Side-chain edits to a minibinder against an ASCH domain

The target is an ASCH domain-containing protein, or possibly one domain of it, with this sequence: MKALSIRQPWAWLIVNGYKDIENRSWPTRFRGEFLVHASKGMTRAEYDDVDLMLALDEQLQHIKLPAFEQLERGGIVGVAAITDCVTRSKSPWFFGSHGFVLIGAKPAPFVPLKGMLGFFDVPAGVAMP

The binder is a 71-residue minibinder that starts as: RIELPDFDTVAEGRFYVIRAVRRFGRRHPGQSYEEVPERVRAVFNGLPPEGEESLERLRELLAEIMREEAQ

Backbone model:
């Protein structure tokens, strides 16, 4: 099954169904279900930027991030599906030149795993939703 | 005098403004940081999700905050 590495807290927002677009500088023809891998790296600045963004948008201010220290990193945290790759979107989550449109996001028990660039293969039975 | 980052989407522009608000708060501890976030929130709530007018409003807002940050 394919996986994609996404930095926290963005990965948390995706698997809990809040964030419906993953931003990338590159397009993809991949469609279907993939494992959400939370990247190992996260800076305090990245966390605080997102926390403030949520607080300043009346449509997002109900979303409450876990504490910086409680966010799981360096492994599988859930599953989602890509339905489209767009270069334009009205979504408040579309920040990049390419947006992977997401549906069916679900959190899953954490499975430690080394991430890779782009979509990468994870053996069946390593992380089952 | 103030160089703005380039952005082509409203969401990206809002994120630049967010980062500028945080820099302002770090450089001006003890000022009422709520005035700047409240001004930003008011602009964000009235902003269409796309269009050149929205992008220009965000550039203006970003420039204002960055200028205030530098003071």
């Amino acid at each position: 099954m394919k996986a994609l590495s996404i930095r926290q807290p963005w990965a948390w927002l995706i698997v809990n169904g809040y964030k419906d677009i993953e931003n990338r500088s590159w397009p993809t023809r991949f469609r279907g279900e993939f494992l959400v891998h939370a990247s190992k790296g996260m800076t305090r600045a990245e966390y605080d930027d997102v926390d403030l963004m949520l607080a300043l948008d009346e449509q997002l201010q109900h979303i409450k991030l876990p504490a910086f220290e409680q966010l799981e990193r360096g492994g599988i945290v859930g599953v989602a599906a890509i339905t489209d790759c767009v270069t334009r979107s009205k979504s408040p989550w579309f920040f990049g030149s390419h947006g992977f449109v997401l549906i069916g996001a679900k959190p899953a028990p954490f499975v430690p795993l080394k991430g890779m660039l782009g979509f990468f293969d994870v053996p069946a039975g390593v992380a089952m939703p | 005098r103030i160089e703005l980052p380039d952005f082509d989407t409203v969401a990206e522009g809002r994120f630049y403004v967010i980062r500028a608000v945080r820099r302002f708060g770090r450089r001006h501890p003890g000022q009422s940081y709520e005035e700047v976030p409240e001004r930003v929130r008011a602009v964000f709530n009235g902003l269409p999700p796309e269009g050149e007018e929205s992008l220009e409003r965000l550039r203006e807002l970003l420039a204002e905050i960055m200028r205030e940050e530098a003071q």

The site on the target has a helical part, where W10, A45, V50, L52, M53, A55 and L56 accompany the acidic D48 and D49. Target loops add D57, E58 and Q61, the basic R88 and K90, and S91, P92, F94 and F95. All structures and binding changes here are computed, not measured, and reflect how a predictive model rates each variant's interface.

Each design makes one edit to the template, which is the best design so far and initially the starting sequence.

Binder F15, in helix 1, rests against target W10, D49 and M53. What does F15A do?

Prediction: The design ranks far worse, and the model cannot place it on the target with confidence. Alanine's methyl group probably leaves empty the space that the ring fills against the tryptophan and methionine.

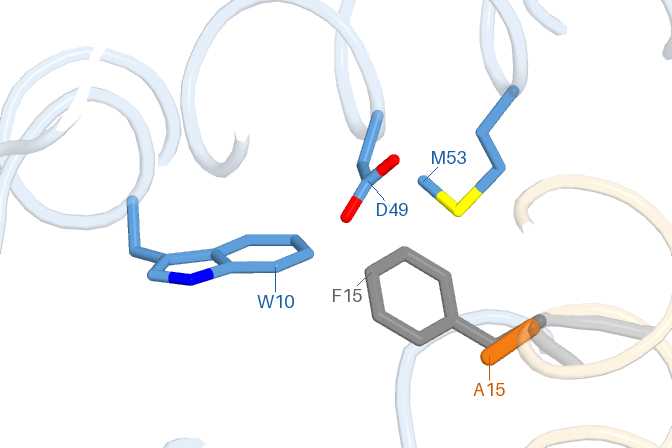
F15A laid onto the template's pose, with the old side chain gray, the new one orange, and target W10, D49 and M53 blue. Dashes in these pictures mark polar contacts in a single prediction; only those that persist from model to model count as bonds in the text.

Binder R22, also in helix 1, forms salt bridges with target D48 and D49 and lies against L52. How does R22E fare?

Prediction: The calculation strongly disfavors it and yields no reliable complex. The likely cause is charge reversal, which sets a carboxylate beside two others.

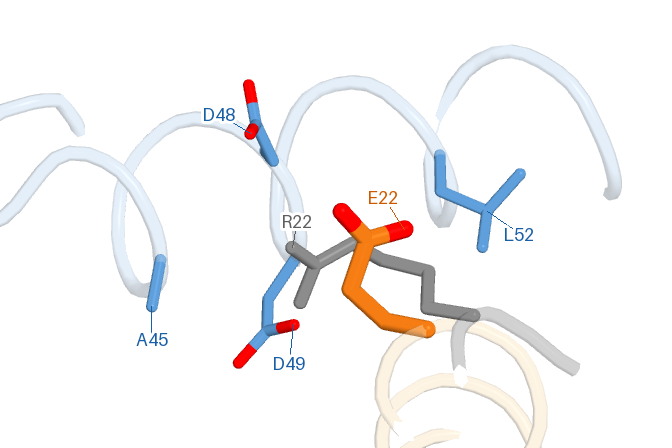
R22E with target A45, D48, D49 and L52.

In helix 2, binder N45 sits against target E58. What follows from N45A?

Prediction: This is a far better predicted binder, and it becomes the template. The alanine only grazes E58, while binder V40 gains contact with target L56. A smaller residue that favors a helix may let helix 2 settle more comfortably on the target.

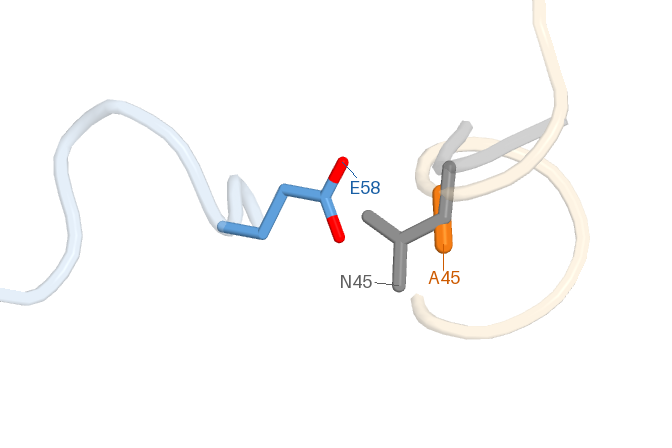
N45A beside target E58.

What happens with R22T, at the arginine that pairs with target D48 and D49 and touches L52?

Prediction: It underperforms the template in silico. Threonine hydrogen-bonds to D49 and still touches L52, but both salt bridges are gone. Binder R26 picks up target A45, while binder T9 and I18 lose target F94 and L56, respectively. A neutral hydrogen bond seems only a partial substitute for the charge pairing.

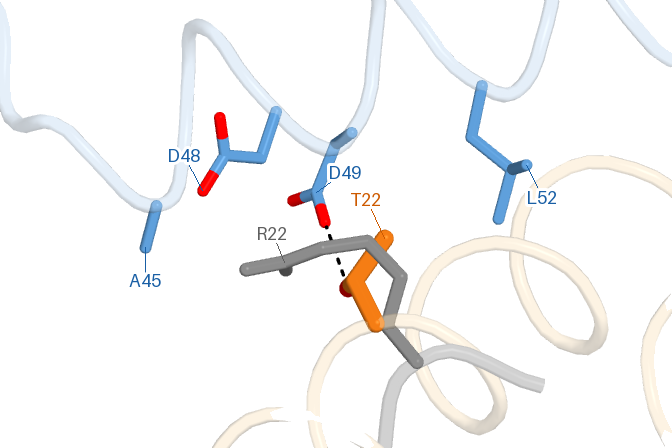
R22T with target A45, D48, D49 and L52.

Binder A11, in helix 1, lies against target P92 and F95. Where does A11E rank?

Prediction: It ranks far worse, with no dependable binding mode. Glutamate is probably too large for this close, nonpolar contact, and burying its charge would add a cost.

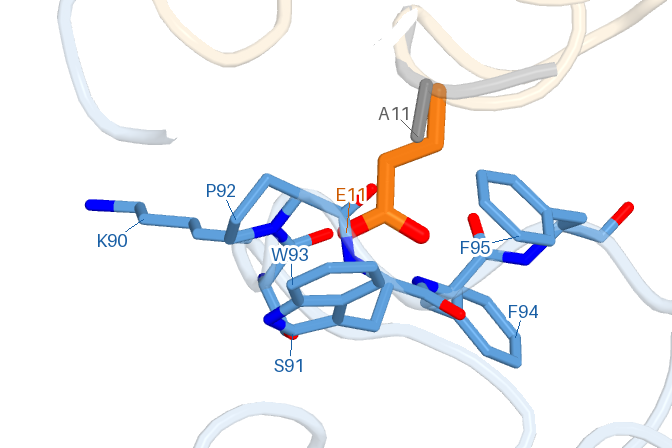
A11E laid onto the template's pose, with target K90, S91, P92, W93, F94 and F95.

Binder I18, in helix 1, meets target D49, L52, M53 and L56. What is the effect of I18Q?

Prediction: The result is a much poorer predicted binder whose placement is uncertain. A flexible, polar amide presumably suits the target's leucines and methionine less well than a branched hydrocarbon does.

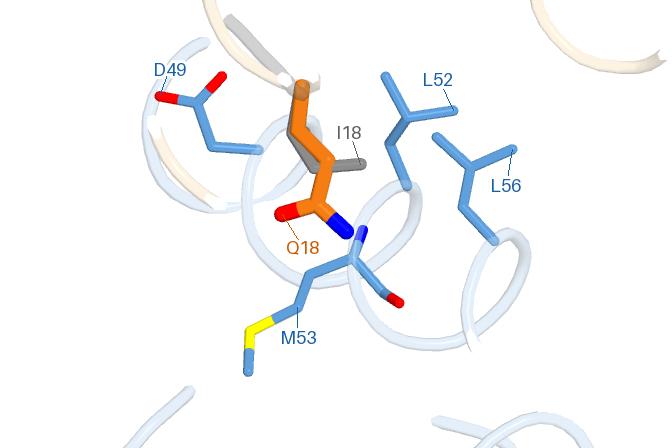
I18Q among target D49, L52, M53 and L56.

In the template, binder E12 of helix 1 leans on target F95. How does E12V compare?

Prediction: It underperforms badly in silico, and no trustworthy complex emerges. Although valine is more hydrophobic, it may lack the reach to meet F95, and its branching near the backbone may weaken the helix.

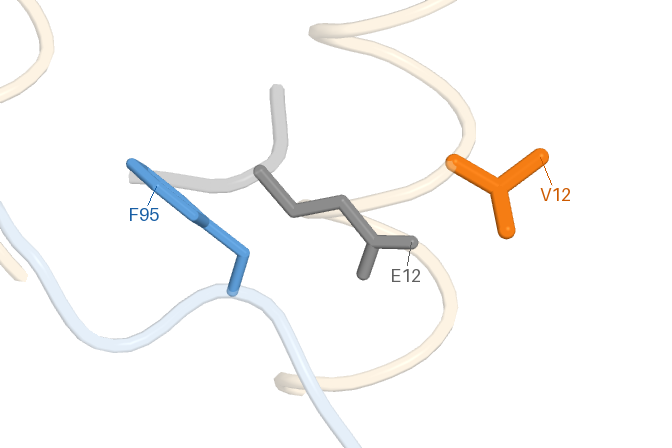
E12V laid onto the template's pose, near target F95.

Binder A45 makes only glancing contact with target E58. What does A45G do?

Prediction: The design is heavily disfavored by the calculation, which cannot settle on a placement. So light a contact does not explain this. Glycine's flexibility may destabilize helix 2.

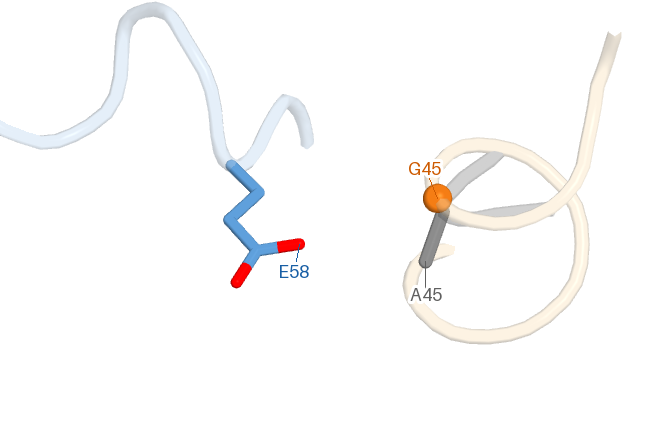
A45G beside target E58.

R22Y puts an aromatic ring where the binder's arginine meets target D48, D49 and L52. How does it rank?

Prediction: It ranks far worse and has no convincing bound arrangement. Tyrosine offers bulk and a hydroxyl but no positive charge, which the two aspartates appear to favor.

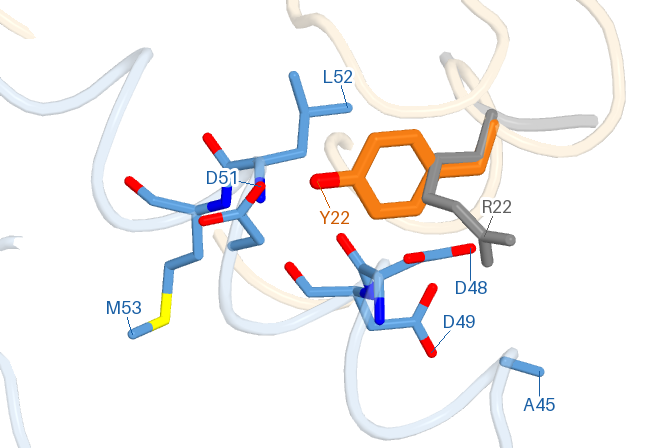
R22Y laid onto the template's pose, with target A45, D48, D49, D51, L52 and M53.

A45R places a positive side chain where the binder's alanine grazes target E58. What is the outcome?

Prediction: This is a far poorer predicted binder, too uncertainly placed to show a salt bridge. With asparagine, glycine and arginine all behind alanine, the position seems to call for both small size and helix stability.

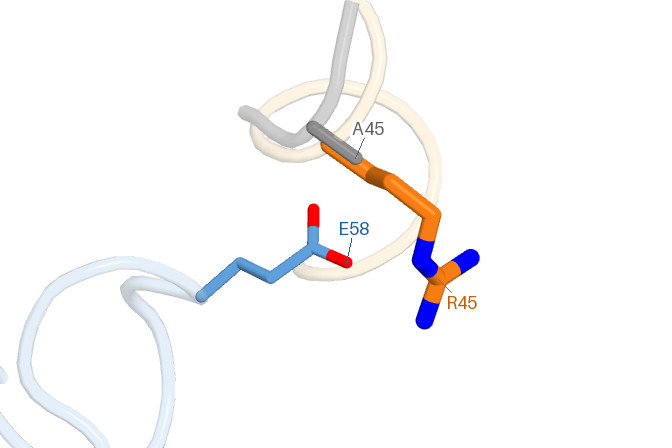
A45R beside target E58.

What comes of I18M, at the isoleucine that contacts target D49, L52, M53 and L56?

Prediction: The calculation strongly disfavors it, leaving the complex unresolved. Methionine is nonpolar, so hydrophobicity alone seems insufficient. Its longer, more flexible chain may fit the space poorly.

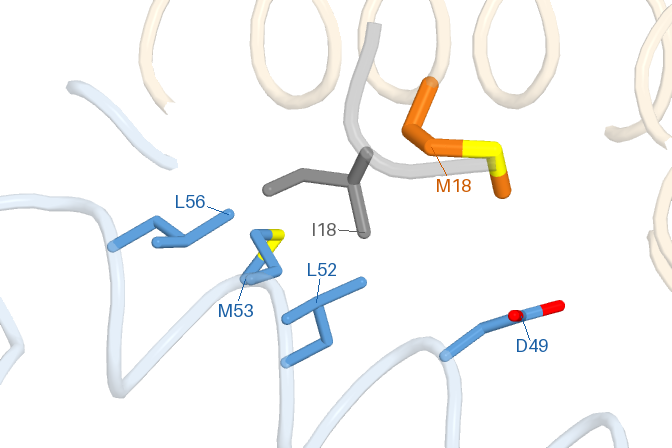
I18M among target D49, L52, M53 and L56.

Binder P37, in helix 2, just brushes target L56. How does P37W fare?

Prediction: It falls far below the template in the ranking, without a reliable placement. The large indole may crowd the target around L56.

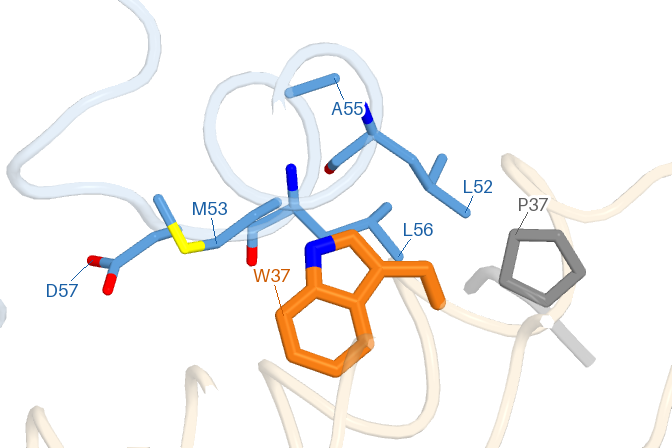
P37W laid onto the template's pose, with target L52, M53, A55, L56 and D57.

I18V takes one carbon from the binder side chain facing target D49, L52, M53 and L56. What does that do?

Prediction: The design outperforms the template in silico and replaces it, carrying N45A along. V18 keeps L52 and M53 but gives up D49 and L56, and binder V40 also leaves target L56. The contacts alone do not explain the gain, though a compact branched residue may fit with less strain.

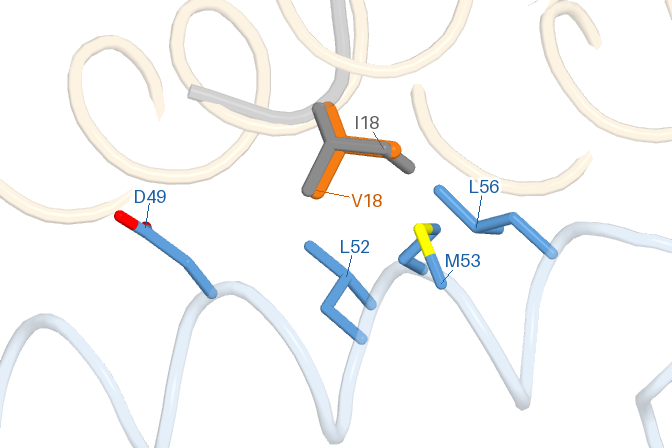
I18V among target D49, L52, M53 and L56.

Binder E50, in a loop, forms salt bridges with target R88 and K90 in this template. What follows from E50Y?

Prediction: It is a much poorer predicted binder. Tyrosine still lies against K90, but both salt bridges disappear, suggesting that the negative charge is what this position contributes.

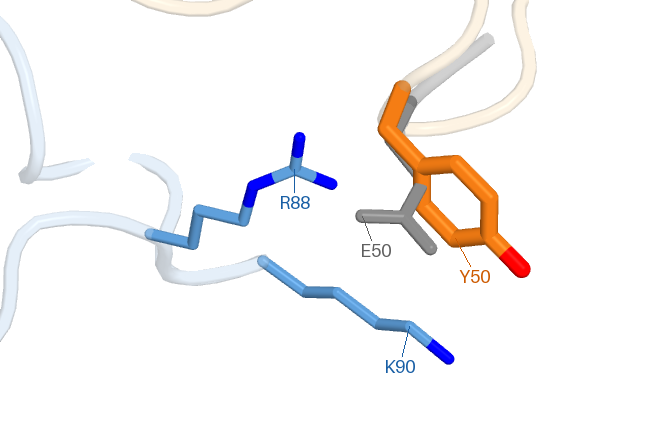
E50Y with target R88 and K90.

Binder R19, in helix 1, rests on target D49 and forms a salt bridge with it. Where does R19H rank?

Prediction: It ranks far worse, and the model is unsure where the binder sits. Histidine is shorter and mostly uncharged at neutral pH, so it probably cannot maintain the pairing.

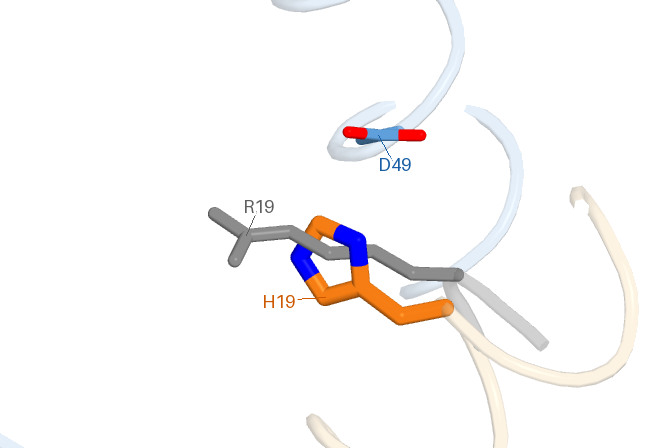
R19H beside target D49.

How does P37V fare, at the binder proline that lightly touches target L56?

Prediction: It is favored by the calculation, and the template becomes I18V/P37V/N45A. V37 still only brushes L56, but binder F15 gains target F95 and binder V18 gains target D49. The benefit may be indirect, with a modestly sized replacement for proline adjusting helix 2 and, through it, the seating of helix 1.

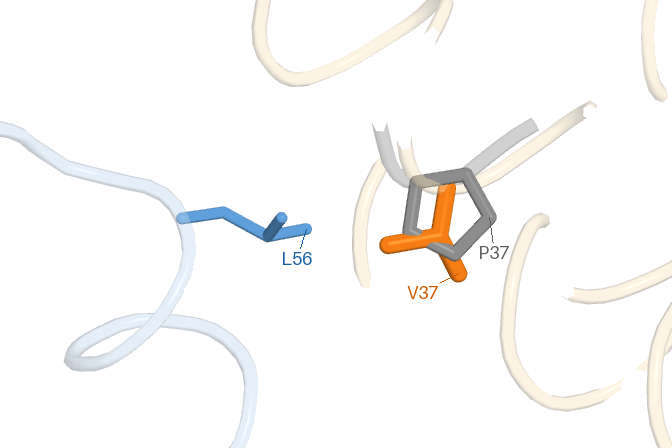
P37V beside target L56.

A11M lengthens the binder side chain that meets target P92 and F95. What is the result?

Prediction: The design underperforms by a wide margin in silico. The binder shifts, and M11 finds no stable partner. Binder T9 loses its hydrogen bond and packing with target F94, and binder R19 its packing with target D49, although binder V40 gains target L56. As with glutamate, the side chain is probably too large.

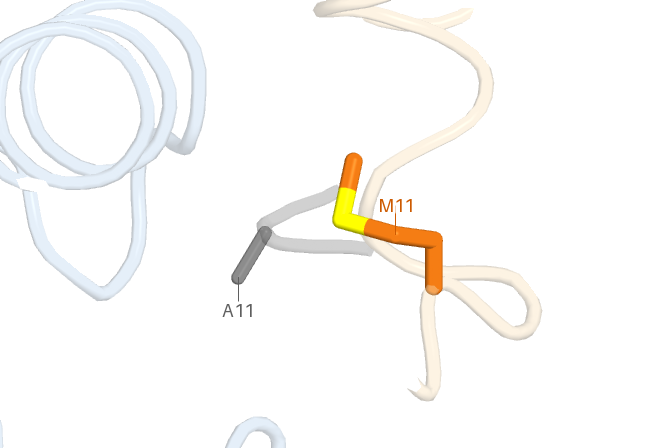
A11M, with the old binder laid onto the new pose.

What does R19Y do, at the arginine that pairs with target D49?

Prediction: The calculation strongly disfavors it. Y19 hardly reaches D49, which forms a salt bridge with binder R23 instead. Binder F15 loses target F95, and binder V21 loses target L52. The substitute bridge apparently cannot hold helix 1 in the same way.

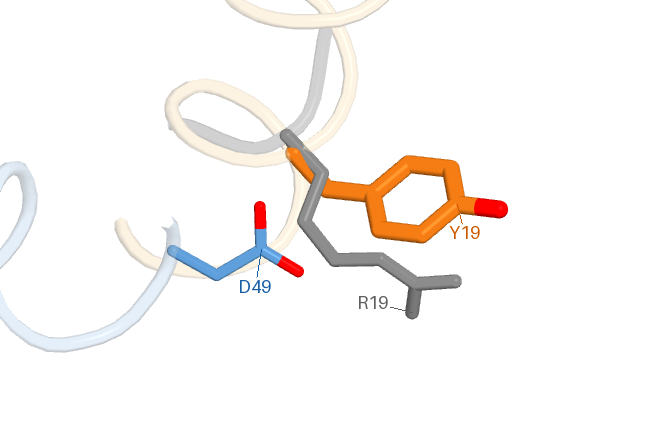
R19Y beside target D49.

R19A puts a methyl group in place of that same partner of target D49. How does it compare?

Prediction: This too is a far poorer predicted binder. A19 scarcely contacts D49, and binder F15 again loses target F95. Since small and aromatic replacements both rank far worse, the missing salt bridge is the likeliest shared cause.

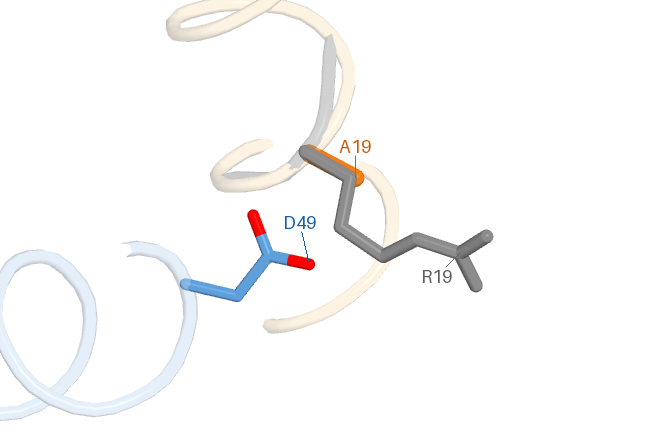
R19A beside target D49.

The best design overall is I18V/P37V/N45A, which ranks far better than the start and has a confidently predicted interface. Its sequence is: RIELPDFDTVAEGRFYVVRAVRRFGRRHPGQSYEEVVERVRAVFAGLPPEGEESLERLRELLAEIMREEAQ

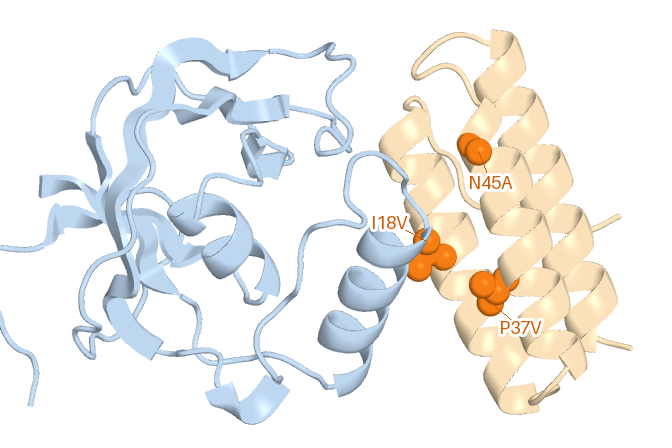
The final complex, with the target pale blue, the binder pale orange and the I18V/P37V/N45A side chains as orange spheres.

The predictions favor a binder whose helix 1 carries a closely fitted nonpolar face: tiny A11 against target P92 and F95, aromatic F15 against target W10, V50, M53 and F95, and compact V18 against target L52 and M53. They also favor complementary charges, with binder R19 and R22 at target D49, R22 also at D48, and binder E50 at target K90. Glutamate is preferred to valine at binder position 12. In helix 2, the calculation prefers valine at 37 and alanine at 45, though both make little direct contact.

Other modelled contacts are untested by edits. Binder T9 hydrogen-bonds to the backbone of target F94, binder R14 pairs with target D57, and binder V21 meets target L52. Binder R41 and F44 cover target L56, with R41 also hydrogen-bonding to the backbone of target A55.

The predictions argue against removing the charges at binder positions 19, 22 and 50, trimming away the ring at 15, placing long or polar side chains at 11 or 18, adding large ones at 37 or 45, and using glycine at 45.